# Reading an antibody interface on a sugar transporter subunit

A lone cysteine, in a loop between two strands, marks the site considered here on the PTS glucose/sucrose transporter subunit IIB. Around it lie arginines, nonpolar side chains and the start of a helix.

Target sequence: MTTAQPAPPYPGDKYQATAAVLRDLLGGSGNITALEHCVTRLRLSLTERSLVNDTALRDHPAVLGVLERDTFQIIVGPAAVAPLTAALRHLLGPDADS

Starting antibody Fv: VH: QVQLQESGPGLVKPSETLSLTCTVSGFSISGEDWHWVRQAPGKGLEWLGVITDDGESFYNTPFTSRLTISVDTSKNQFSLKLSSVTAADTAVYYCARAGSGYFDHWGQGTLVTVSS VL: EIVLTQSPDFQSVTPKEKVTITCRASQSVLNYLHWYQQKPDQSPKLLIKHATQSVSGIPSRFSGSGSGTDFTLTINSLEAEDAATYYCQQTYSESMTFGQGTKLEIK

Predicted complex (target, then binder):
């Protein structure tokens, strides 16, 4: 596939690929209104919970677990959480800063 | 208002275990990550480790063999045990809550002196 | 381990002056760089999060800039109560670290 999209530098191609999959499983960029993280977890605010593909998300190799408390939370582990959050923010654009 | 308060003995003998408790008030300990940081007199800040609300602990590399962090949700507390202490472990110990990695709430700090 | 090196270690400053403190990371931490103020005998207090973001309750004279490896904390029009030690912190790696600190004193 020969898209003309520039590939700006950000944390690793593996995190870019993972972030794109997670974004789609979470219902797309329009469904994610806020993104933060803690030590091991992504913390997300979603517009429509029903757009999440629960089975595919829980089965994804990068997803160690899912928690729903005050936010929708995905456990990805302490090594991945910061670079994956950064990659996801890059895909979502400046409106999704925490 | 979230408030954190460290408690425990201020004097510990060499080779013994340093034991501290952080009591959290104004917020449930569940759902957050809770950290310990220390500061030797006249020195900078040193991160020790964290416990997550599901009970997993992650320690700074120099402390992996000596440090245990645990949580007691029924008391809204988390604790630190540092075994085999030496004078180098003399420091002010802080507990802290992390937001998105940054520490937005800190305890008052408690000095622990390791001395014969 | 990501080492954070602050400059200067110490600075004697006059009220109303502009003060800058730098923090250099041994490798990129993106924007996962935070600033703290610690006054004598007090716990640290968060000033700036994610390199540039303001924190509620912190005077607007404090601002942060930079990304990647080079970061700056700026105090526009220093106040006497700003005499303190300042620390940067990275949270990009799983083993978070602090800079060695910068002590500001009032002349």
């Amino acid at each position: 596939m020969t898209t003309a999209q520039p590939a700006p530098p950000y944390p690793g191609d593996k995190y870019q690929a993972t972030a794109a999959v997670l974004r789609d499983l979470l219902g797309g960029s329009g469904n994610i209104t806020a993104l933060e993280h803690c030590v091991t977890r992504l913390r997300l605010s979603l517009t429509e919970r029903s757009l999440v593909n629960d089975t595919a998300l829980r089965d994804h190799p990068a997803v160690l677990g899912v928690l729903e408390r005050d936010t929708f939370q995905i456990i990805v582990g302490p090594a991945a959480v910061a670079p994956l959050t950064a990659a996801l923010r890059h895909l979502l654009g400046p409106d999704a800063d925490s | 208002q979230v408030q954190l308060q460290e408690s425990g003995p201020g004097l510990v003998k060499p080779s013994e275990t340093l034991s501290l408790t952080c009591t959290v008030s104004g917020f449930s300990i569940s759902g957050e990550d809770w950290h310990w940081v220390r500061q030797a007199p006249g020195k900078g800040l040193e991160w020790l480790g964290v416990i997550t609300d599901d009970g997993e602990s992650f320690y700074n590399t120099p402390f992996t063999s000596r440090l245990t962090i645990s949580v007691d949700t029924s008391k809204n507390q988390f604790s630190l045990k540092l075994s085999s202490v030496t004078a180098a472990d003399t420091a002010v110990y802080y507990c802290a809550r992390a937001g998105s990695g940054y520490f937005d709430h800190w305890g008052q700090g408690t000095l622990v002196t390791v001395s014969s | 381990e990501i080492v954070l090196t602050q400059s200067p270690d110490f600075q004697s400053v006059t009220p109303k002056e502009k003060v800058t403190i730098t923090c250099r990371a041994s490798q990129s931490v993106l924007n996962y760089l935070h600033w703290y103020q610690q006054k004598p005998d007090q716990s640290p207090k968060l000033l700036i999060k994610h390199a540039t973001q303001s924190v509620s309750g912190i005077p607007s004279r404090f601002s942060g800039s930079g990304s990647g490896t080079d970061f700056t904390l700026t105090i526009n029009s220093l106040e006497a109560e700003d005499a303190a030690t300042y620390y940067c912190q990275q949270t990009y790696s799983e083993s978070m670290t602090f800079g060695q600190g910068t002590k500001l004193e009032i002349k």

All structures and outcomes here are computed, so the rankings reflect predictions, not measured affinities. Numbering is sequential along each chain. Binder residues carry VH or VL, and all others belong to the target. Each variant is made from and compared with the baseline, the best design so far.

## 1. VH E56->I and VH G101->T

What happens when CDR-H2 trades an acid for isoleucine and a CDR-H3 glycine becomes threonine?

Prediction: The pair is expected to enhance affinity greatly and enters the baseline. Neither old residue has a steady contact, whereas VH I56 rests against I75 and VH T101 against C38 and V39. The pose shifts: VH D33 gives up packing on C38 and V39 but gains hydrogen bonds to T40, and VH E32 gains a backbone hydrogen bond with R41. Added nonpolar contact plausibly helps, though neither substitution is tested alone.

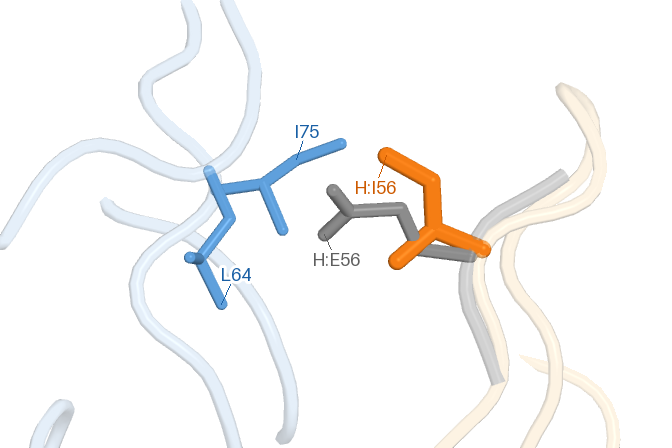
VH E56->I near L64 and I75, with the old binder laid onto the new pose, the old side chain gray, the new orange and target residues blue. The close-ups each come from a single predicted structure, whose polar contacts are dashed; the text goes by what most predictions agree on, which may be fewer bonds.

## 2. VH T52->Y and VL S28->F

How do aromatic rings fare at these CDR-H2 and CDR-L1 positions?

Prediction: This variant scores far below the baseline, which stays. VH T52 lies against T40, R41 and I75. Tyrosine adds C38 and hydrogen bonds to T40 but leaves I75, and nearby binder residues lose packing on T40 and L67. VL F28 reaches P9 and Y10, where serine has no stable partner. The bulky tyrosine may displace its neighbors, outweighing the new contacts.

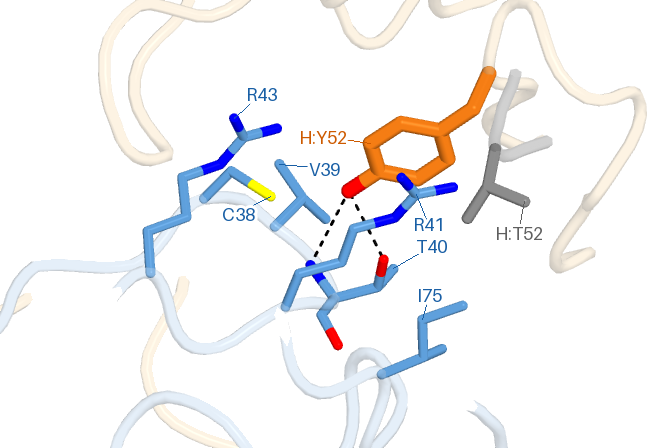
VH T52->Y beside C38, T40, R41 and I75.

## 3. VH G31->L and VL Y92->H

What follows from leucine in CDR-H1 and histidine in CDR-L3?

Prediction: They are expected to reduce affinity sharply, and neither is kept. The backbone hydrogen bond between VH G31 and R43 disappears, with leucine only grazing R69. VL Y92 covers A82 and P83, but histidine retains just A82. VH E32 and VH D33 also lose hydrogen bonds, suggesting that glycine permits a loop shape its neighbors need.

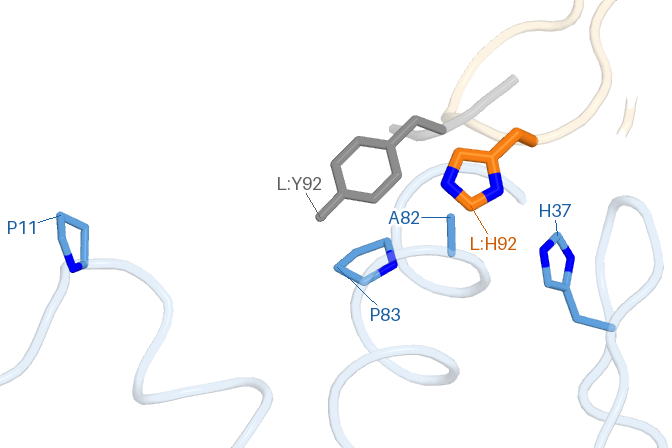
VL Y92->H near H37, A82 and P83.

## 4. VH D33->A and VL Y92->F

What if CDR-H1 sheds a carboxylate and CDR-L3 a hydroxyl?

Prediction: The result scores far below the baseline and is dropped. VH D33 hydrogen-bonds to the V39 and T40 backbone and the T40 side chain, and forms a salt bridge with R41. Alanine's side chain can do none of this. Phenylalanine preserves the ring that meets A82 and P83, so the missing acid is the likelier cause, but the variant's pose is too uncertain to check.

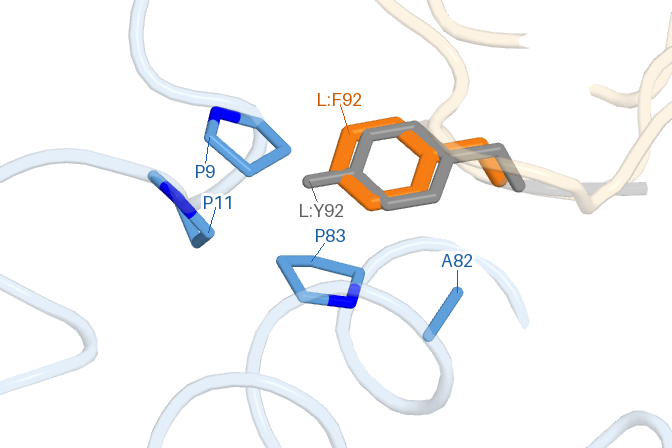
VL Y92->F with P9, P11, A82 and P83.

## 5. VH D33->F

How does a large nonpolar side chain compare at this CDR-H1 position?

Prediction: Phenylalanine alone is expected to reduce affinity greatly, so aspartate stays. No reliable pose emerges. The ring presumably cannot satisfy the polar groups of V39, T40 and R41 that aspartate engages.

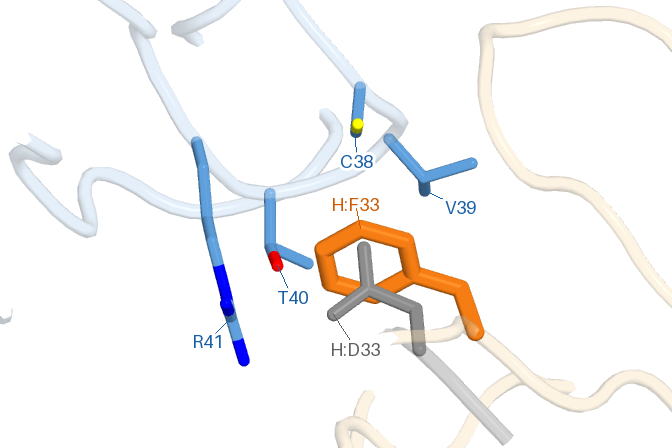
VH D33->F with V39, T40 and R41.

## 6. VH D33->E and VH F58->T

What does lengthening that acid do, together with threonine in CDR-H2?

Prediction: Scoring far below the baseline, this variant is set aside. Its placement is uncertain. Glutamate keeps the charge but may overshoot the V39 and T40 backbone, while threonine is probably too small to replace a ring spanning T40, L64, I75, G77 and P78. Either could account for the loss.

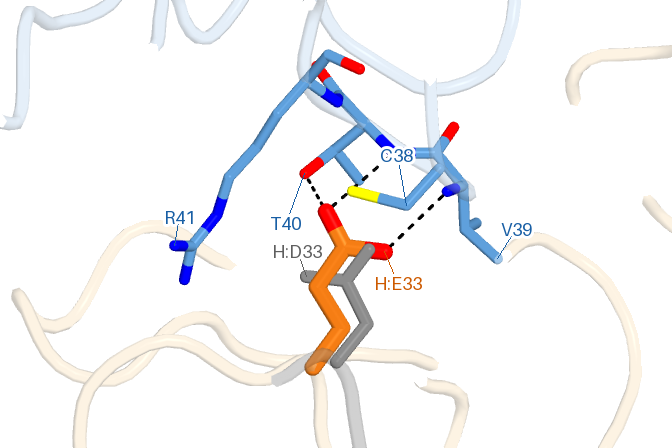
VH D33->E with target residues C38 through R41.

## 7. VH D33->G and VL T91->Q

How does glycine in CDR-H1 combine with glutamine in CDR-L3?

Prediction: The combination is expected to reduce affinity steeply, leaving the baseline unchanged. VL T91 only brushes A82, and glutamine's contacts cannot be read without a dependable pose. Glycine removes the side chain that engages V39, T40 and R41. All the replacements of VH D33 are consistent with a need for both its charge and its length.

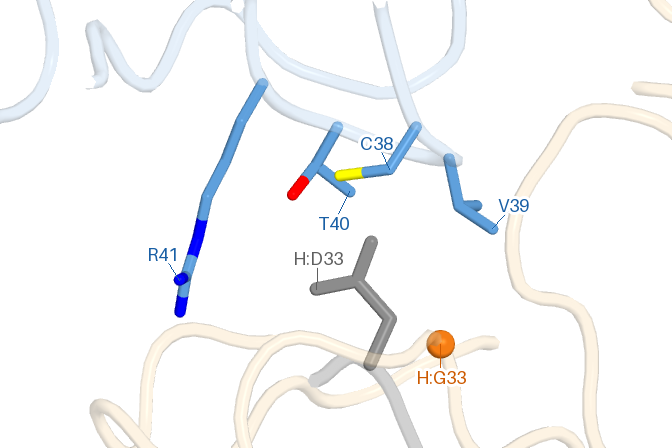
VH D33->G with C38, V39, T40 and R41.

## 8. VL L30->I and VL Y32->A

What comes of rebranching one CDR-L1 side chain and shortening another?

Prediction: The variant scores below the baseline and is not retained. VL L30 touches P9, while VL Y32 hydrogen-bonds to H37 and lies against H37 and A82. Neither replacement holds a steady contact. Losing both ring and hydroxyl is a plausible cost, though the P9 contact may also matter.

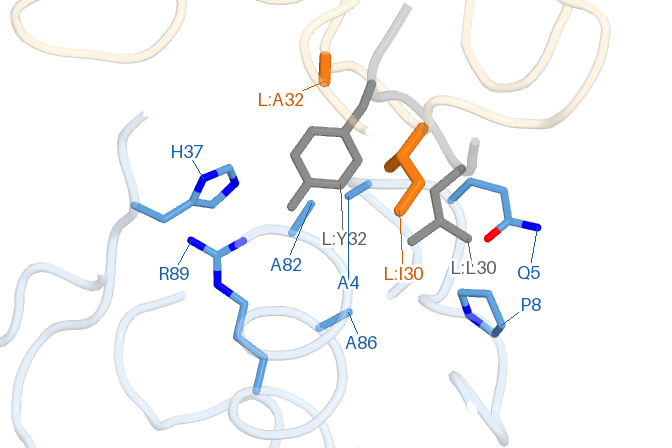
VL Y32->A and VL L30->I with P8, H37 and A82.

## 9. VH T101->F and VL Y32->A

What if that alanine is paired with phenylalanine in CDR-H3?

Prediction: This pair scores far below the baseline, and both are discarded. VH F101 adds H37 to threonine's contacts with C38 and V39, while VL A32 again loses tyrosine's contacts. VH D33 loses its hydrogen bonds to the target backbone. The drop is larger than in variant 8, hinting that the new ring disturbs the fit around the cysteine loop.

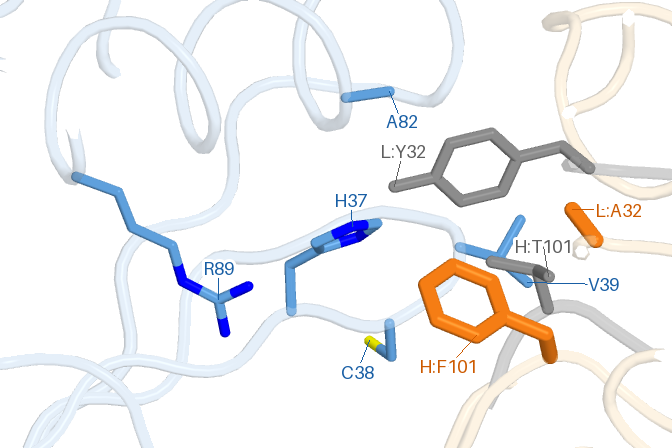
VH T101->F and VL Y32->A near H37, C38, V39 and A82.

## 10. VH A98->S

Does adding a hydroxyl at the base of CDR-H3 matter?

Prediction: Serine is expected to enhance affinity and joins the baseline. Both residues merely skim V39, so the contacts do not explain the gain.

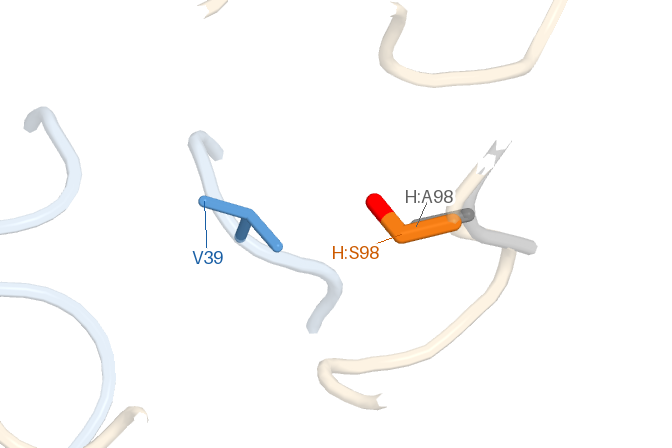
VH A98->S beside V39.

## 11. VH D53->N and VL Y92->N

What is the effect of asparagine in both CDR-H2 and CDR-L3?

Prediction: The design scores far below the baseline and is not carried forward. VH D53 forms salt bridges with R41 and R69, whereas its neutral counterpart only grazes them and L67. VL N92 loses P83 and scarcely reaches A82. Lost charge pairing and lost helix coverage may both contribute.

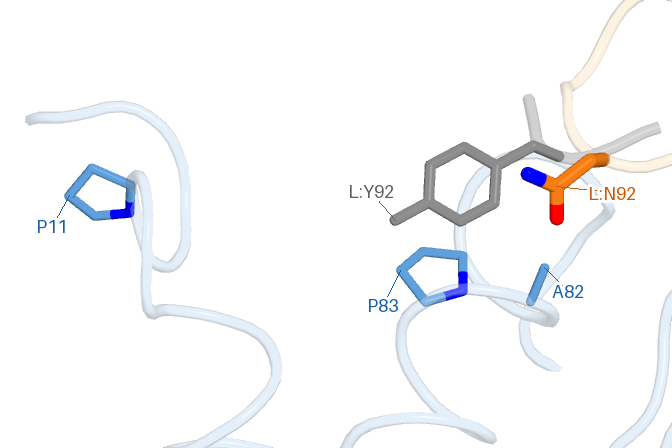
VL Y92->N with P11, A82 and P83.

## 12. VH F58->R

How does arginine perform in place of the CDR-H2 phenylalanine?

Prediction: This single substitution is expected to reduce affinity strongly, so phenylalanine remains. Its ring covers the largely nonpolar patch of T40, L64, I75, G77 and P78. The arginine variant cannot be placed reliably, but a flexible, charged side chain is probably a poor match for that surface.

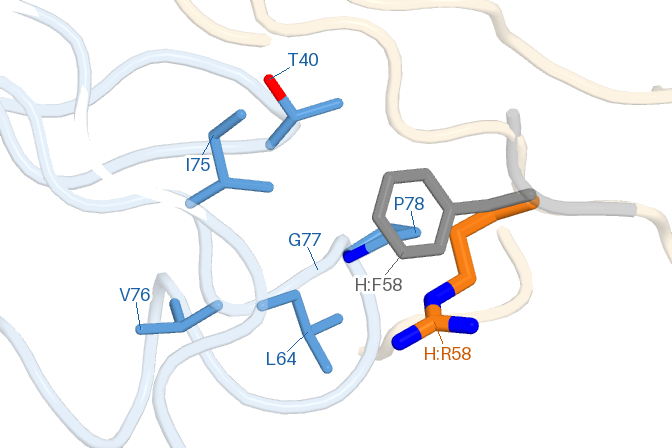
VH F58->R, with the variant laid onto the earlier design's pose, near T40, L64, I75 and P78.

## 13. VL E94->L

What changes when a CDR-L3 acid becomes leucine?

Prediction: The variant scores about level with the baseline, which keeps glutamate. Both side chains lean on P78 and A79, suggesting that this contact depends little on charge.

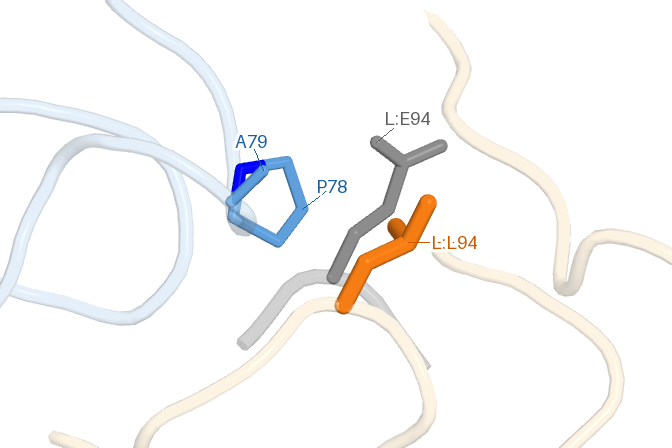
VL E94->L beside P78 and A79.

## 14. VH D53->A and VH S100->Y

Where do alanine in CDR-H2 and tyrosine in CDR-H3 leave the design?

Prediction: It scores far below the baseline, and neither substitution is adopted. VH S100 lightly touches H37, C38 and V39, while VH Y100 makes a backbone-to-backbone hydrogen bond with V39. However, VH A53 forfeits the salt bridges to R41 and R69, and VH E32 and VH T52 also let go of R41. As in variant 11, the missing acid is a likely cause but is not isolated.

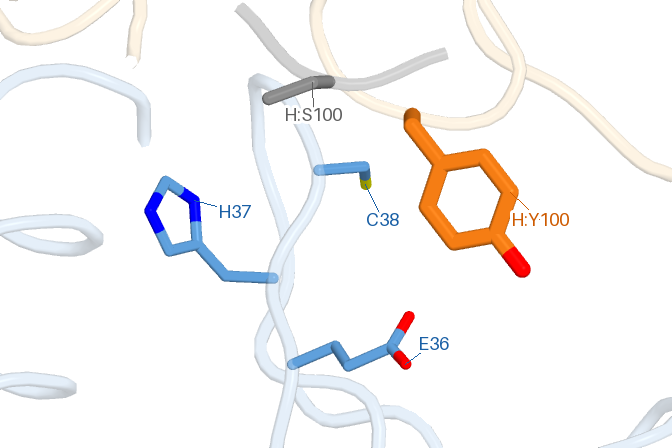
VH S100->Y near E36, H37 and C38.

## 15. VH S100->G and VL S93->G

What happens when serines in CDR-H3 and CDR-L3 become glycines?

Prediction: Together they are expected to enhance affinity, and both are kept. VH G100 skims H37, C38 and V39 as serine does, and VL G93 still brushes P78 but no longer A79. Elsewhere, VH T52 gains packing on I75 and VH T101 on C38. The glycines may let the loops settle more closely, though their separate effects are unknown.

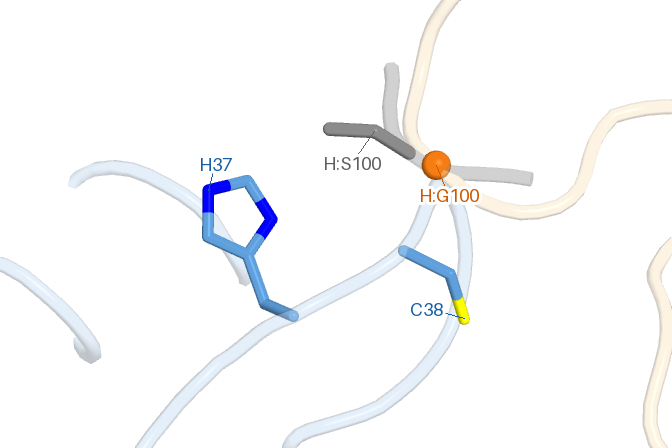
VH S100->G beside H37 and C38.

## What this target wants

Variant 15 is the best design overall and scores far above the start. It carries VH E56->I, VH A98->S, VH S100->G, VH G101->T and VL S93->G, and its interface is predicted with confidence.

Final sequence: VH: QVQLQESGPGLVKPSETLSLTCTVSGFSISGEDWHWVRQAPGKGLEWLGVITDDGISFYNTPFTSRLTISVDTSKNQFSLKLSSVTAADTAVYYCARSGGTYFDHWGQGTLVTVSS VL: EIVLTQSPDFQSVTPKEKVTITCRASQSVLNYLHWYQQKPDQSPKLLIKHATQSVSGIPSRFSGSGSGTDFTLTINSLEAEDAATYYCQQTYGESMTFGQGTKLEIK

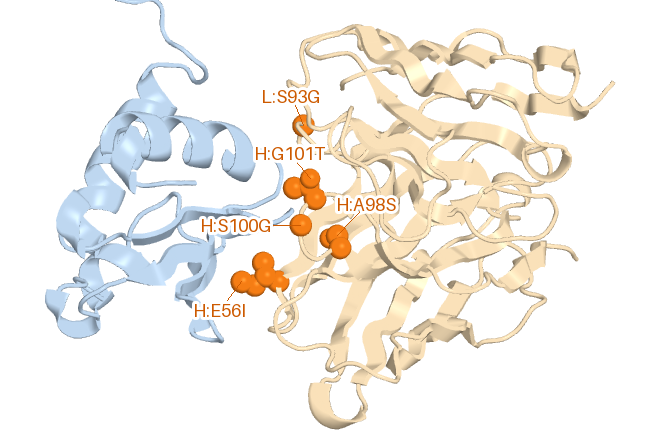
The final complex, with the target pale blue, the binder pale orange and side chains that differ from the start as orange spheres.

The predictions most clearly favor a short acid, VH D33, facing V39, T40 and R41, and an aromatic ring, VH F58, over the patch around I75. Paired substitutions give less direct support to an acid at VH 53 for R41 and R69, isoleucine at VH 56 against I75, and compact threonines at VH 52 and VH 101. They likewise favor tyrosines at VL 32 and VL 92, toward H37 and A82.

Small residues are preferred around these contacts: glycine at VH 31, VH 100 and VL 93, and serine at VH 98. VL 94 accepts glutamate or leucine. The predictions argue against removing the acids at VH 33 and VH 53, shrinking the contacting rings, or adding bulk beside the cysteine loop, even when that bulk brings new contacts.